# Design review: a minibinder against an ASCH domain-containing protein

The starting design is a helical minibinder of 83 residues, facing an ASCH domain-containing protein. Its third helix lies against the target near a short glycine-containing loop, while the following turn and fourth helix run along neighbouring loops and helices. All structures and binding effects here are computed rather than measured, and may be mistaken.

Target sequence: MITASSSLSAFWEARRDESPELPEAVPEAWAFGATPEHADGLLDLVLRGVKDGTASSMWDYEATGDPLPRVGDLSVILDGLGEPCAVIETTDLRVVPFDQVGEEHARAEGEGDRTLAHWRAVQERYWREHSENPRGYEPDMPVLCERFRLLWPGAPAVG

Starting binder: MSKLEEFLNGLEPEEREAFFKSKDFLDEAIEKGDKELAEYIYRSLIWAVNAYTASKKEKQRRKYAKFIVFLLRVLQKIKAANQ

The predicted pose of the binder on its target:
């Protein structure tokens, strides 16, 4: 089995062969969600055009010291086998309190019935279980709402 | 396997030993006919290690590491239940 690092390098090289304007540096690679099944499910939503948003806790960035994303950042998205499977580009970033995140973002996240109520239930559970900050979840927590577009694979061909 | 070696070399000695003990329990569960559960845990561990080694942001690495710890706890509970 090719290691994740070798697989990622080969994946990116193939993308650059098709689109030479892409940067030489391999983008950050990561998976949506916290389990292989969650990663596959959320990636499927992205590939189908249902999901073009994601959310992060600003408190997690504070706890880890990671640099914040910027509009234009590229990411390689891993599937539930850990294989590189898609390329996305960050198109919008906003920090809003959790209880002020609106229906537009919930729809962009694409999960379940895509309602705000569903999104709030899912995200509260996620941050209670997975937050890097001991505060975990609070209704006024600062949420980084990110929008993105799928760069690869491209849209199906139209005849 | 070099990505697995990098992950293991980054662990404290006690954590590394716990990882290998969990692999032994997974192999035993397969041998006892808990094949579906054992395969799920094994694939999930491989996924988490691969994602951990591919990611450079600490918050992503911590997410995958927490899942690994969870899976190891599940294996310990399975071992205890089979005693």
């Amino acid at each position: 089995m090719i290691t994740a690092s070798s697989s990622l390098s080969a994946f990116w090289e193939a993308r650059r062969d098709e689109s030479p304007e892409l940067p030489e540096a391999v983008p950050e690679a990561w998976a949506f969600g916290a389990t292989p099944e969650h990663a596959d499910g959320l990636l499927d939503l992205v590939l189908r055009g249902v999901k073009d948003g994601t959310a992060s806790s600003m408190w997690d960035y504070e706890a880890t010291g990671d640099p914040l994303p910027r509009v234009g950042d590229l990411s390689v998205i891993l599937d539930g086998l850990g294989e590189p499977c898609a390329v996305i580009e960050t198109t919008d970033l906003r920090v809003v309190p959790f209880d002020q995140v609106g229906e537009e973002h919930a729809r962009a996240e694409g999960e379940g019935d895509r309602t705000l109520a569903h999104w709030r239930a899912v995200q509260e559970r996620y941050w209670r279980e997975h937050s890097e900050n001991p505060r975990g979840y609070e209704p006024d927590m600062p949420v980084l709402c990110e929008r993105f577009r799928l760069l690869w694979p491209g849209a199906p061909a139209v005849g | 396997m070099s990505k697995l070696e990098e992950f293991l070399n980054g662990l404290e000695p006690e954590e590394r030993e716990a990882f290998f003990k969990s692999k032994d329990f997974l192999d035993e569960a397969i041998e006892k006919g808990d094949k579906e559960l054992a395969e799920y845990i094994y694939r999930s561990l491989i996924w988490a290690v691969n994602a951990y080694t591919a990611s450079k942001k600490e918050k992503q690495r911590r997410k995958y590491a927490k899942f690994i710890v969870f899976l190891l706890r599940v294996l310990q509970k399975i071992k205890a239940a089979n005693q």

Every replacement is in the binder. Each candidate is built on and compared with the current lead, initially the starting design.

## 1. S44V

Binder S44, in helix 3, only grazes target P36. The valine variant is predicted to bind far less strongly than the current lead, and no reliable pose emerges. A branched side chain may crowd the proline, though so slight a contact hardly explains the loss.

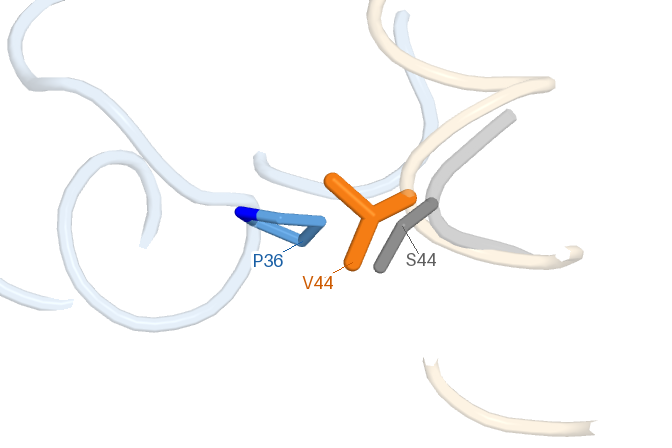
S44V beside target P36, with the old side chain in gray, the new one in orange and target residues in blue. In every panel, a dashed line is a polar contact in that particular model; the discussion ignores those that don't recur across predictions.

## 2. R43E/K59R/K63F

Binder R43 brushes target L81. In helix 4, K59 rests against target Y61 and hydrogen-bonds through its backbone to target D66, while K63 hydrogen-bonds to the backbone of target A31 and G33. Predicted affinity falls sharply, with no dependable placement. Losing the K63 amine or adding negative charge near an acidic surface could be responsible, but the effects cannot be separated.

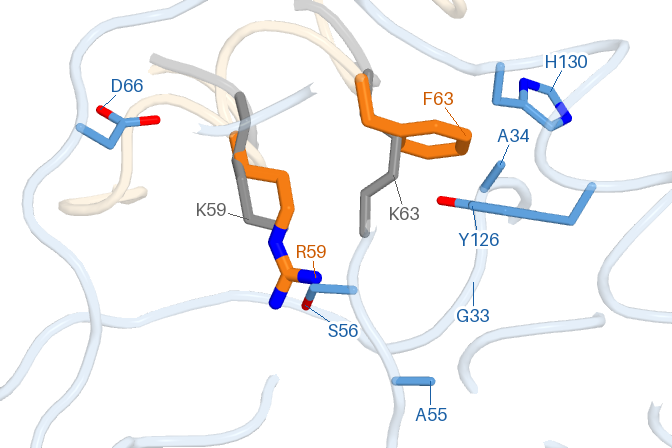
K63F and K59R laid onto the earlier pose, near target G33, A34, D66, Y126 and H130.

## 3. N50Y/R62E/F67S

Binder N50 skims target L81 and G82, R62 forms a salt bridge with target E132, and F67 covers target T35 and P36. The model says this combination greatly weakens the interface, leaving the pose uncertain. Charge repulsion at target E132 and the loss of an aromatic cover are both plausible causes.

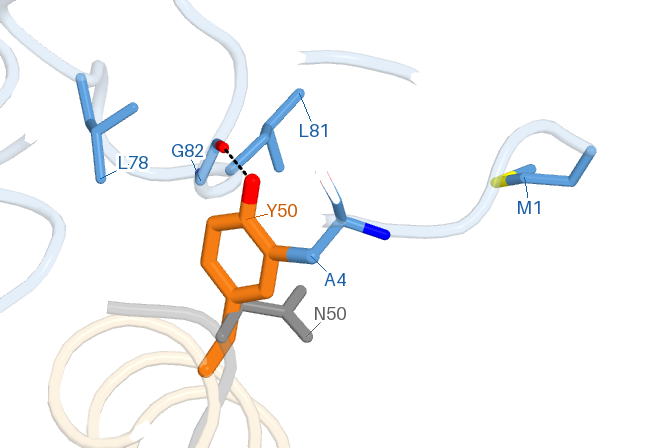
N50Y near target M1, A4, L78, L81 and G82.

## 4. Q60Y

Binder Q60, early in helix 4, leans on target W30. The tyrosine variant is expected to bind about as strongly as the current lead, which stays. Tyrosine meets the same tryptophan. Elsewhere, binder R43 gains a salt bridge to target E37 and binder K66 loses its hydrogen bond to target H130. There appears to be room for a ring, without a clear reward.

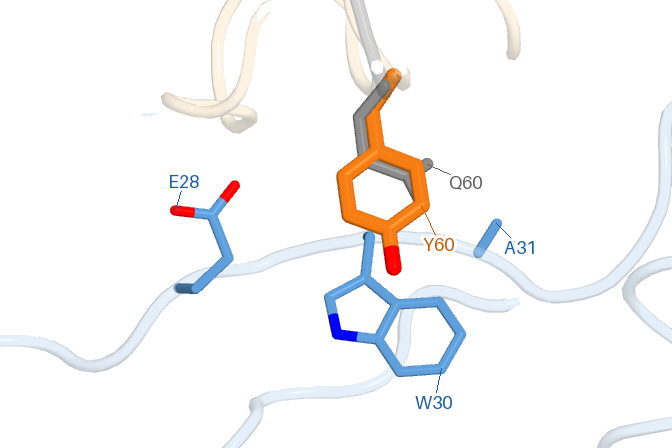
Q60Y with target E28, W30 and A31.

## 5. K63F

Binder K63 lies along target G33 and A34, hydrogen-bonding to that loop's backbone. Predicted affinity goes down. Phenylalanine contacts target A34, Y126 and H130 but cannot donate lysine's hydrogen bonds, and those from binder Y40, S55 and K66 also disappear. The added nonpolar contact seems a poor trade for an amine suited to backbone carbonyls.

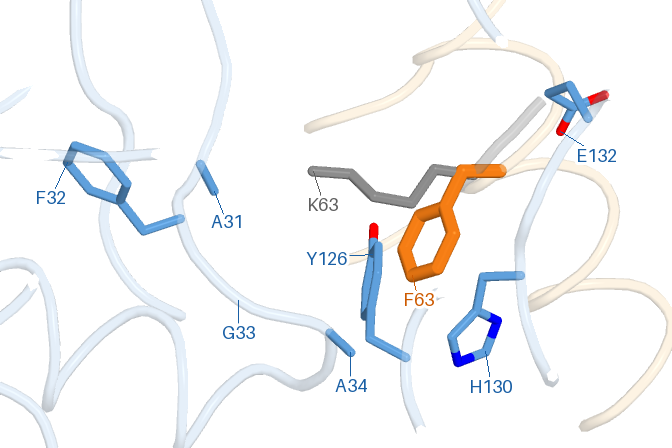
K63F among target A31, G33, A34, Y126 and H130.

## 6. S2L/K3S/W47S

Binder S2 has no lasting target contact, and K3 touches target T3, A4 and S5. W47, in helix 3, fills a patch formed by target A34, T35, P36, A39, G80 and L81, and hydrogen-bonds to the target D79 backbone. The modelled interface is much weaker, with no convincing pose. Serine probably leaves that patch empty, although the other replacements may contribute.

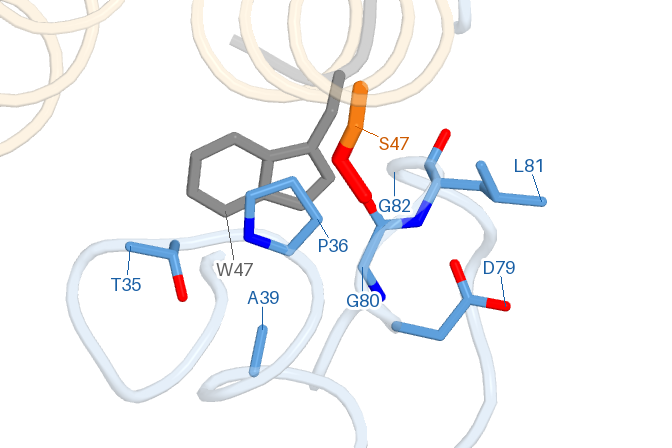
W47S facing target T35, P36, A39, D79, G80 and L81.

## 7. K59W

Binder K59 meets target Y61 with its side chain and target D66 with its backbone. The variant is predicted to bind about as well as the current lead and is not kept. Tryptophan preserves the backbone bond and spreads across target S56, D60, Y61, T64 and D66. However, binder K56 and K57 lose their backbone bonds to target E28, and binder Y40 loses its bond to target E37. Gains and losses may simply cancel.

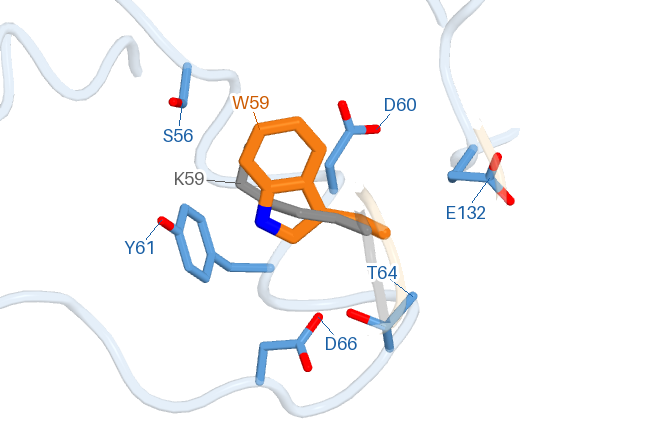
W59 of the K59W variant against target S56, D60, Y61, T64 and D66.

## 8. K59T/Q60T/F67L

Binder K59, Q60 and F67 contact target Y61, W30 and the T35–P36 pair, respectively. Computed affinity drops steeply, and the binder finds no trustworthy position. Adjacent threonines, which favor helices poorly, may unsettle the start of helix 4, while leucine offers less surface than phenylalanine.

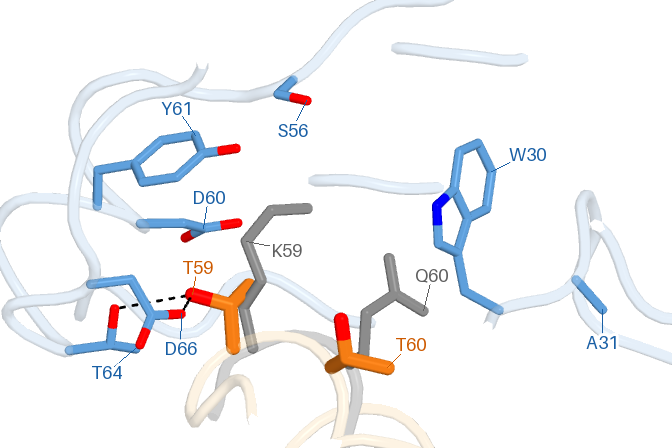
K59T and Q60T near target W30, Y61, T64 and D66.

## 9. W47L/K59I/Q60I

Binder W47 spans the patch between target P36 and L81, while K59 and Q60 lie against target Y61 and W30. The model says these replacements severely weaken the interface. The isoleucines retain contact with target D66 and W30, but leucine reaches only target G80, L81 and G82. Binder F67 also slips off target T35. Underfilling the P36 side of the patch is a likely, though not isolated, cause.

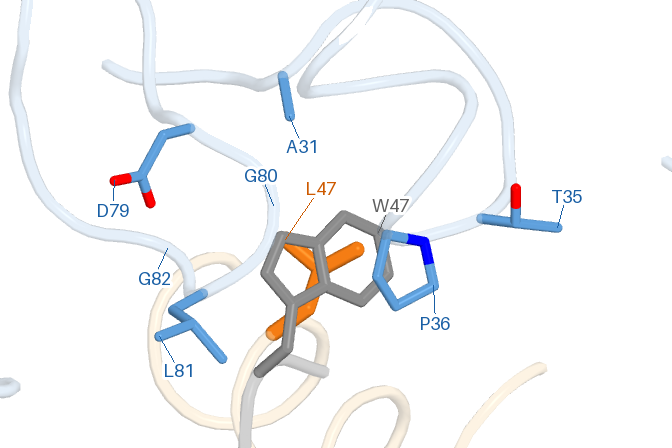
W47L with target T35, P36, G80, L81 and G82.

## 10. S55M

Binder S55, in the turn between helices 3 and 4, hydrogen-bonds to the target A29 backbone. The methionine variant is predicted to bind far more weakly than the current lead and has no settled pose. Methionine lacks the hydroxyl and is probably too long for this close approach.

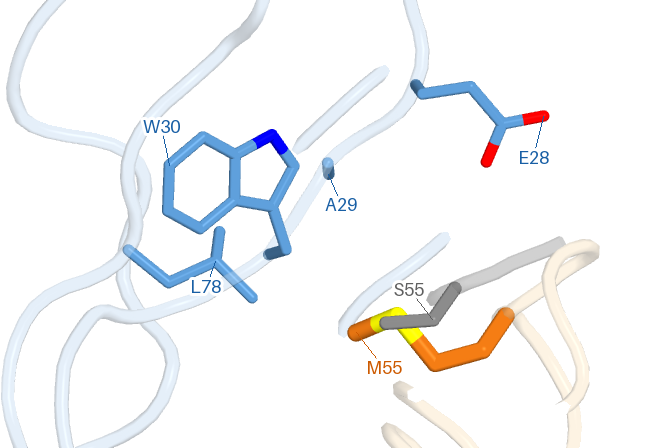
S55M near target E28, A29, W30 and L78.

## 11. Y40Q/A54R/K63I

Binder Y40 touches and hydrogen-bonds to target E37, A54 sits lightly against target A4, L8, A29 and L78, and K63 bonds to the target A31–G33 backbone. Predicted affinity is sharply down, with the placement unresolved. Arginine may fit badly in alanine's nonpolar surroundings, and isoleucine cannot supply lysine's bonds, but no single replacement can be blamed.

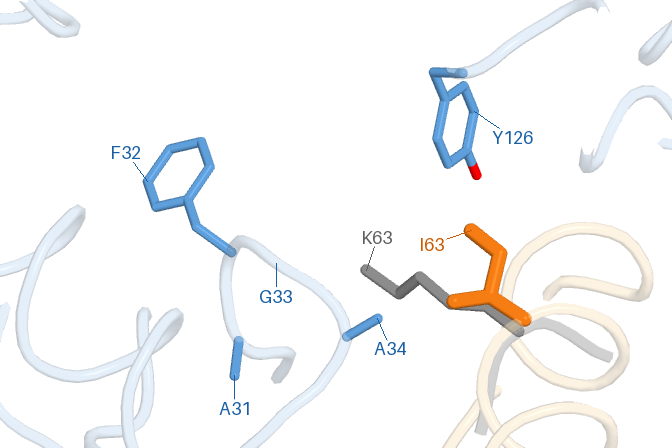
K63I beside target A31, F32, G33, A34 and Y126.

## 12. Y40N

Binder Y40, in helix 3, reaches target E37. Modelling indicates that asparagine greatly weakens the interface, and it yields no credible pose. Candidate 7 loses the same hydrogen bond with no net penalty, so that bond alone is an unlikely explanation. Tyrosine's bulk, or its support of the helix, may matter more.

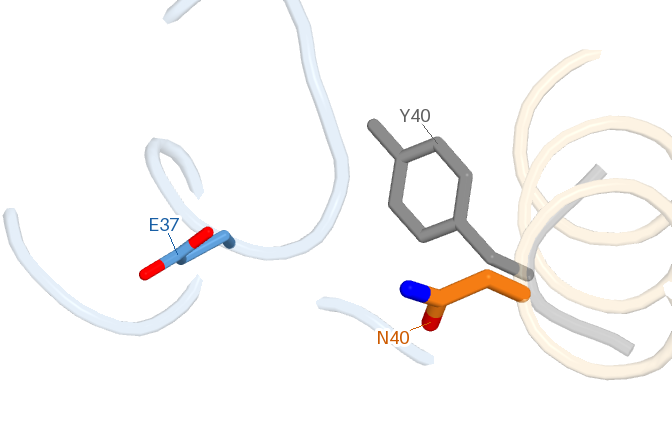
Y40N opposite target E37.

## 13. K63A

Binder K63 supplies both hydrogen bonds and a long aliphatic stem to the target A31–A34 loop. The alanine variant is expected to bind far less strongly than the current lead, with no reliable arrangement. Alanine offers neither feature. Phenylalanine at least fills space, which may explain the milder loss in candidate 5.

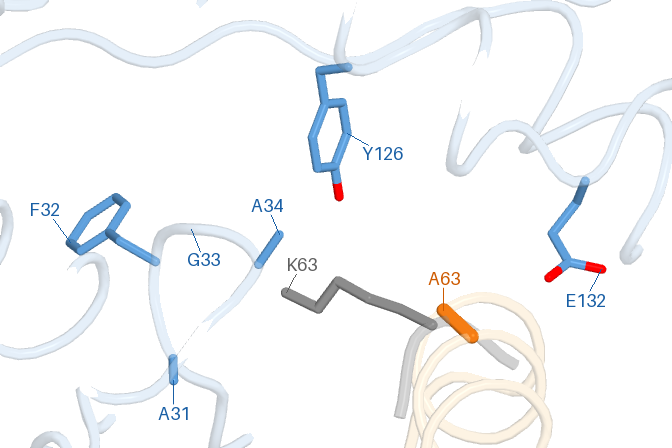
K63A near target A31, G33, A34 and Y126.

## 14. K3L/W47K/K59Y

Binder K3 touches the target's N-terminal segment, W47 occupies the target P36–L81 patch, and K59 meets target Y61. Computed affinity falls a long way, and the pose is indeterminate. Since position 59 tolerates a large ring, suspicion falls mainly on the charged lysine in a largely nonpolar patch.

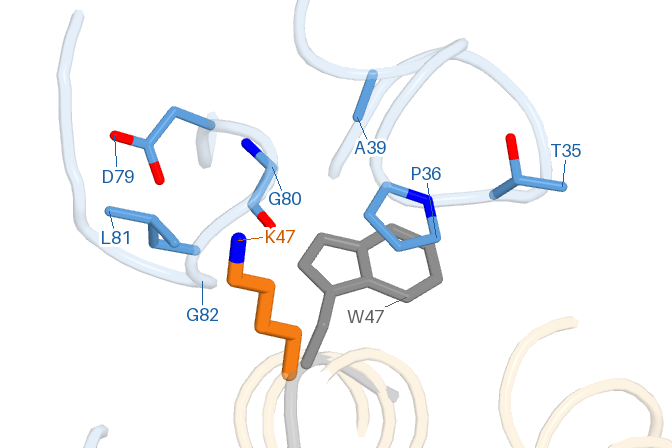
W47K laid onto the earlier pose, facing target T35, P36, A39, G80 and L81.

## 15. W47F

Binder W47 covers the target P36–L81 patch and hydrogen-bonds to the target D79 backbone. The model says phenylalanine strengthens the interface, and this candidate becomes the current lead. F47 keeps the packing and adds target A31, while binder N50 meets target G82. The hydrogen bond is gone and appears dispensable. Both added contacts also occur in candidates that bring no improvement, so a better fit of the smaller ring is only an inference.

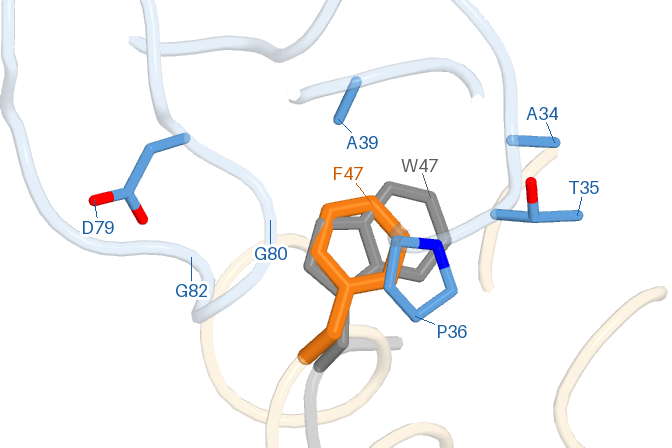
W47F among target A34, T35, P36, A39, D79 and G80.

## 16. E58K/Q60Y/V69R

In the W47F lead, binder E58 touches target T64 and bonds through its backbone to target D66. Q60 contacts target W30, and V69 has no persistent partner. The variant is predicted to bind more strongly and becomes the current lead.

K58 keeps the glutamate's contacts, Y60 adds target E28, and R69 stays clear of the target. Binder F20, Y42 and L45 pick up target M1 or I2, while binder S55 and K63 each lose a hydrogen bond. Extra positive charge may suit this acidic surface. Q60Y alone is neutral in the starting design, and no replacement can take individual credit here.

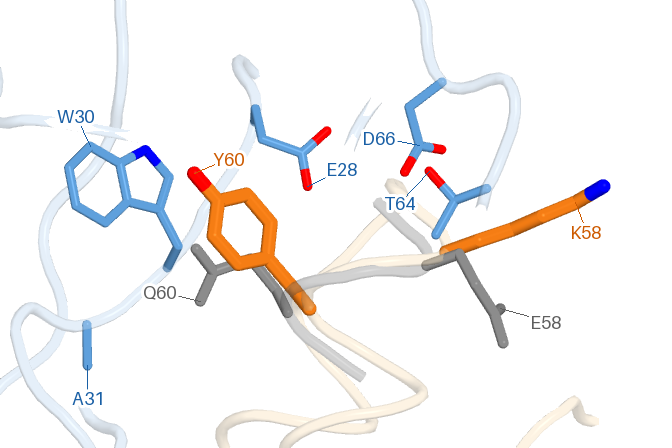
E58K and Q60Y with target E28, W30, T64 and D66.

## 17. F25M

Binder F25, in helix 2, makes no sustained contact with the target. Predicted affinity goes up, making this the current lead. Methionine does not touch the target either, but binder S55 and K63 recover their bonds to target A29 and A31, and binder R43 meets target L81. Binder F20, Y40 and S44 lose packing contacts. A shift within the helical bundle is possible, though the contacts do not establish the cause.

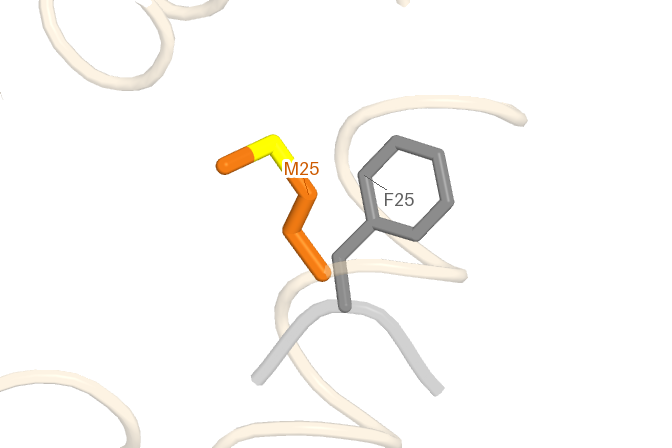
F25M with the old binder laid onto the new pose and no target residue close enough to be drawn.

## 18. K57Y/K59Y/Y64D

Binder K57 contacts target E28, D66 and P67, with hydrogen bonds to E28 and P67. K59 meets target Y61 and D66, and binder Y64 touches target A31 and bonds to its backbone. The modelled interface weakens drastically, no firm pose remains, and the current lead stands. Removing two positive charges and adding a negative one probably suits this acidic region poorly, and aspartate also lacks tyrosine's reach.

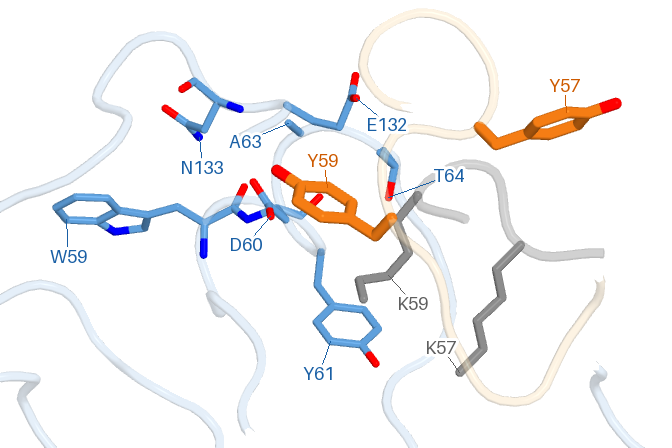
K59Y and K57Y laid onto the earlier pose, near target D60, Y61, T64 and E132.

## The resulting design and what the target wants

The best design overall is candidate 17, carrying F25M/W47F/E58K/Q60Y/V69R. It is predicted to bind far better than the starting design, with a confidently modelled interface.

Final binder: MSKLEEFLNGLEPEEREAFFKSKDMLDEAIEKGDKELAEYIYRSLIFAVNAYTASKKKKYRRKYAKFIRFLLRVLQKIKAANQ

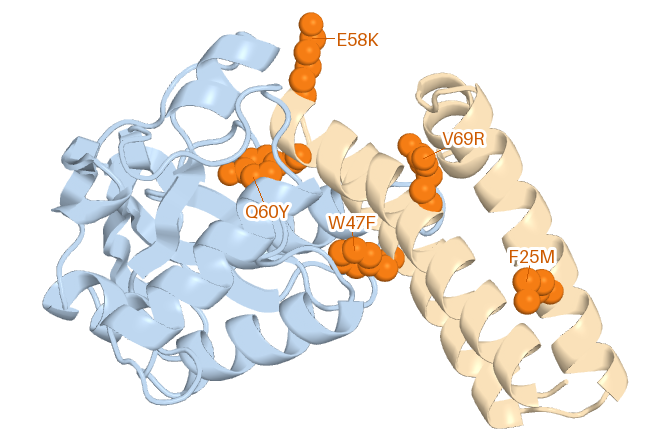
The final complex, with the target in pale blue, the binder in pale orange and side chains that differ from the start as orange spheres.

The predictions favor an aromatic ring at binder position 47, phenylalanine ahead of tryptophan, to fill the patch around target P36, A39, G80 and L81. They favor lysine at binder 63, bonding to the backbone of target A31 and G33, and a small serine at binder 55 beside target A29.

Around these, the binder's 56–59 stretch hydrogen-bonds through its backbone to target E28 and D66. Binder R43 and K66 pair with target D40 and E132, binder Y64 bonds to target A31, and binder F67 and F70 cover target T35. These contacts look worth preserving, although their individual contributions are untested. Binder positions 59 and 60 accept large rings without a predicted gain on their own.

The predictions argue against valine at binder 44, asparagine at 40, methionine at 55 and loss of the lysine at 63. With less certainty, because the replacements come in groups, they also disfavor small or charged residues at binder 47 and new acidic side chains facing this already acidic surface.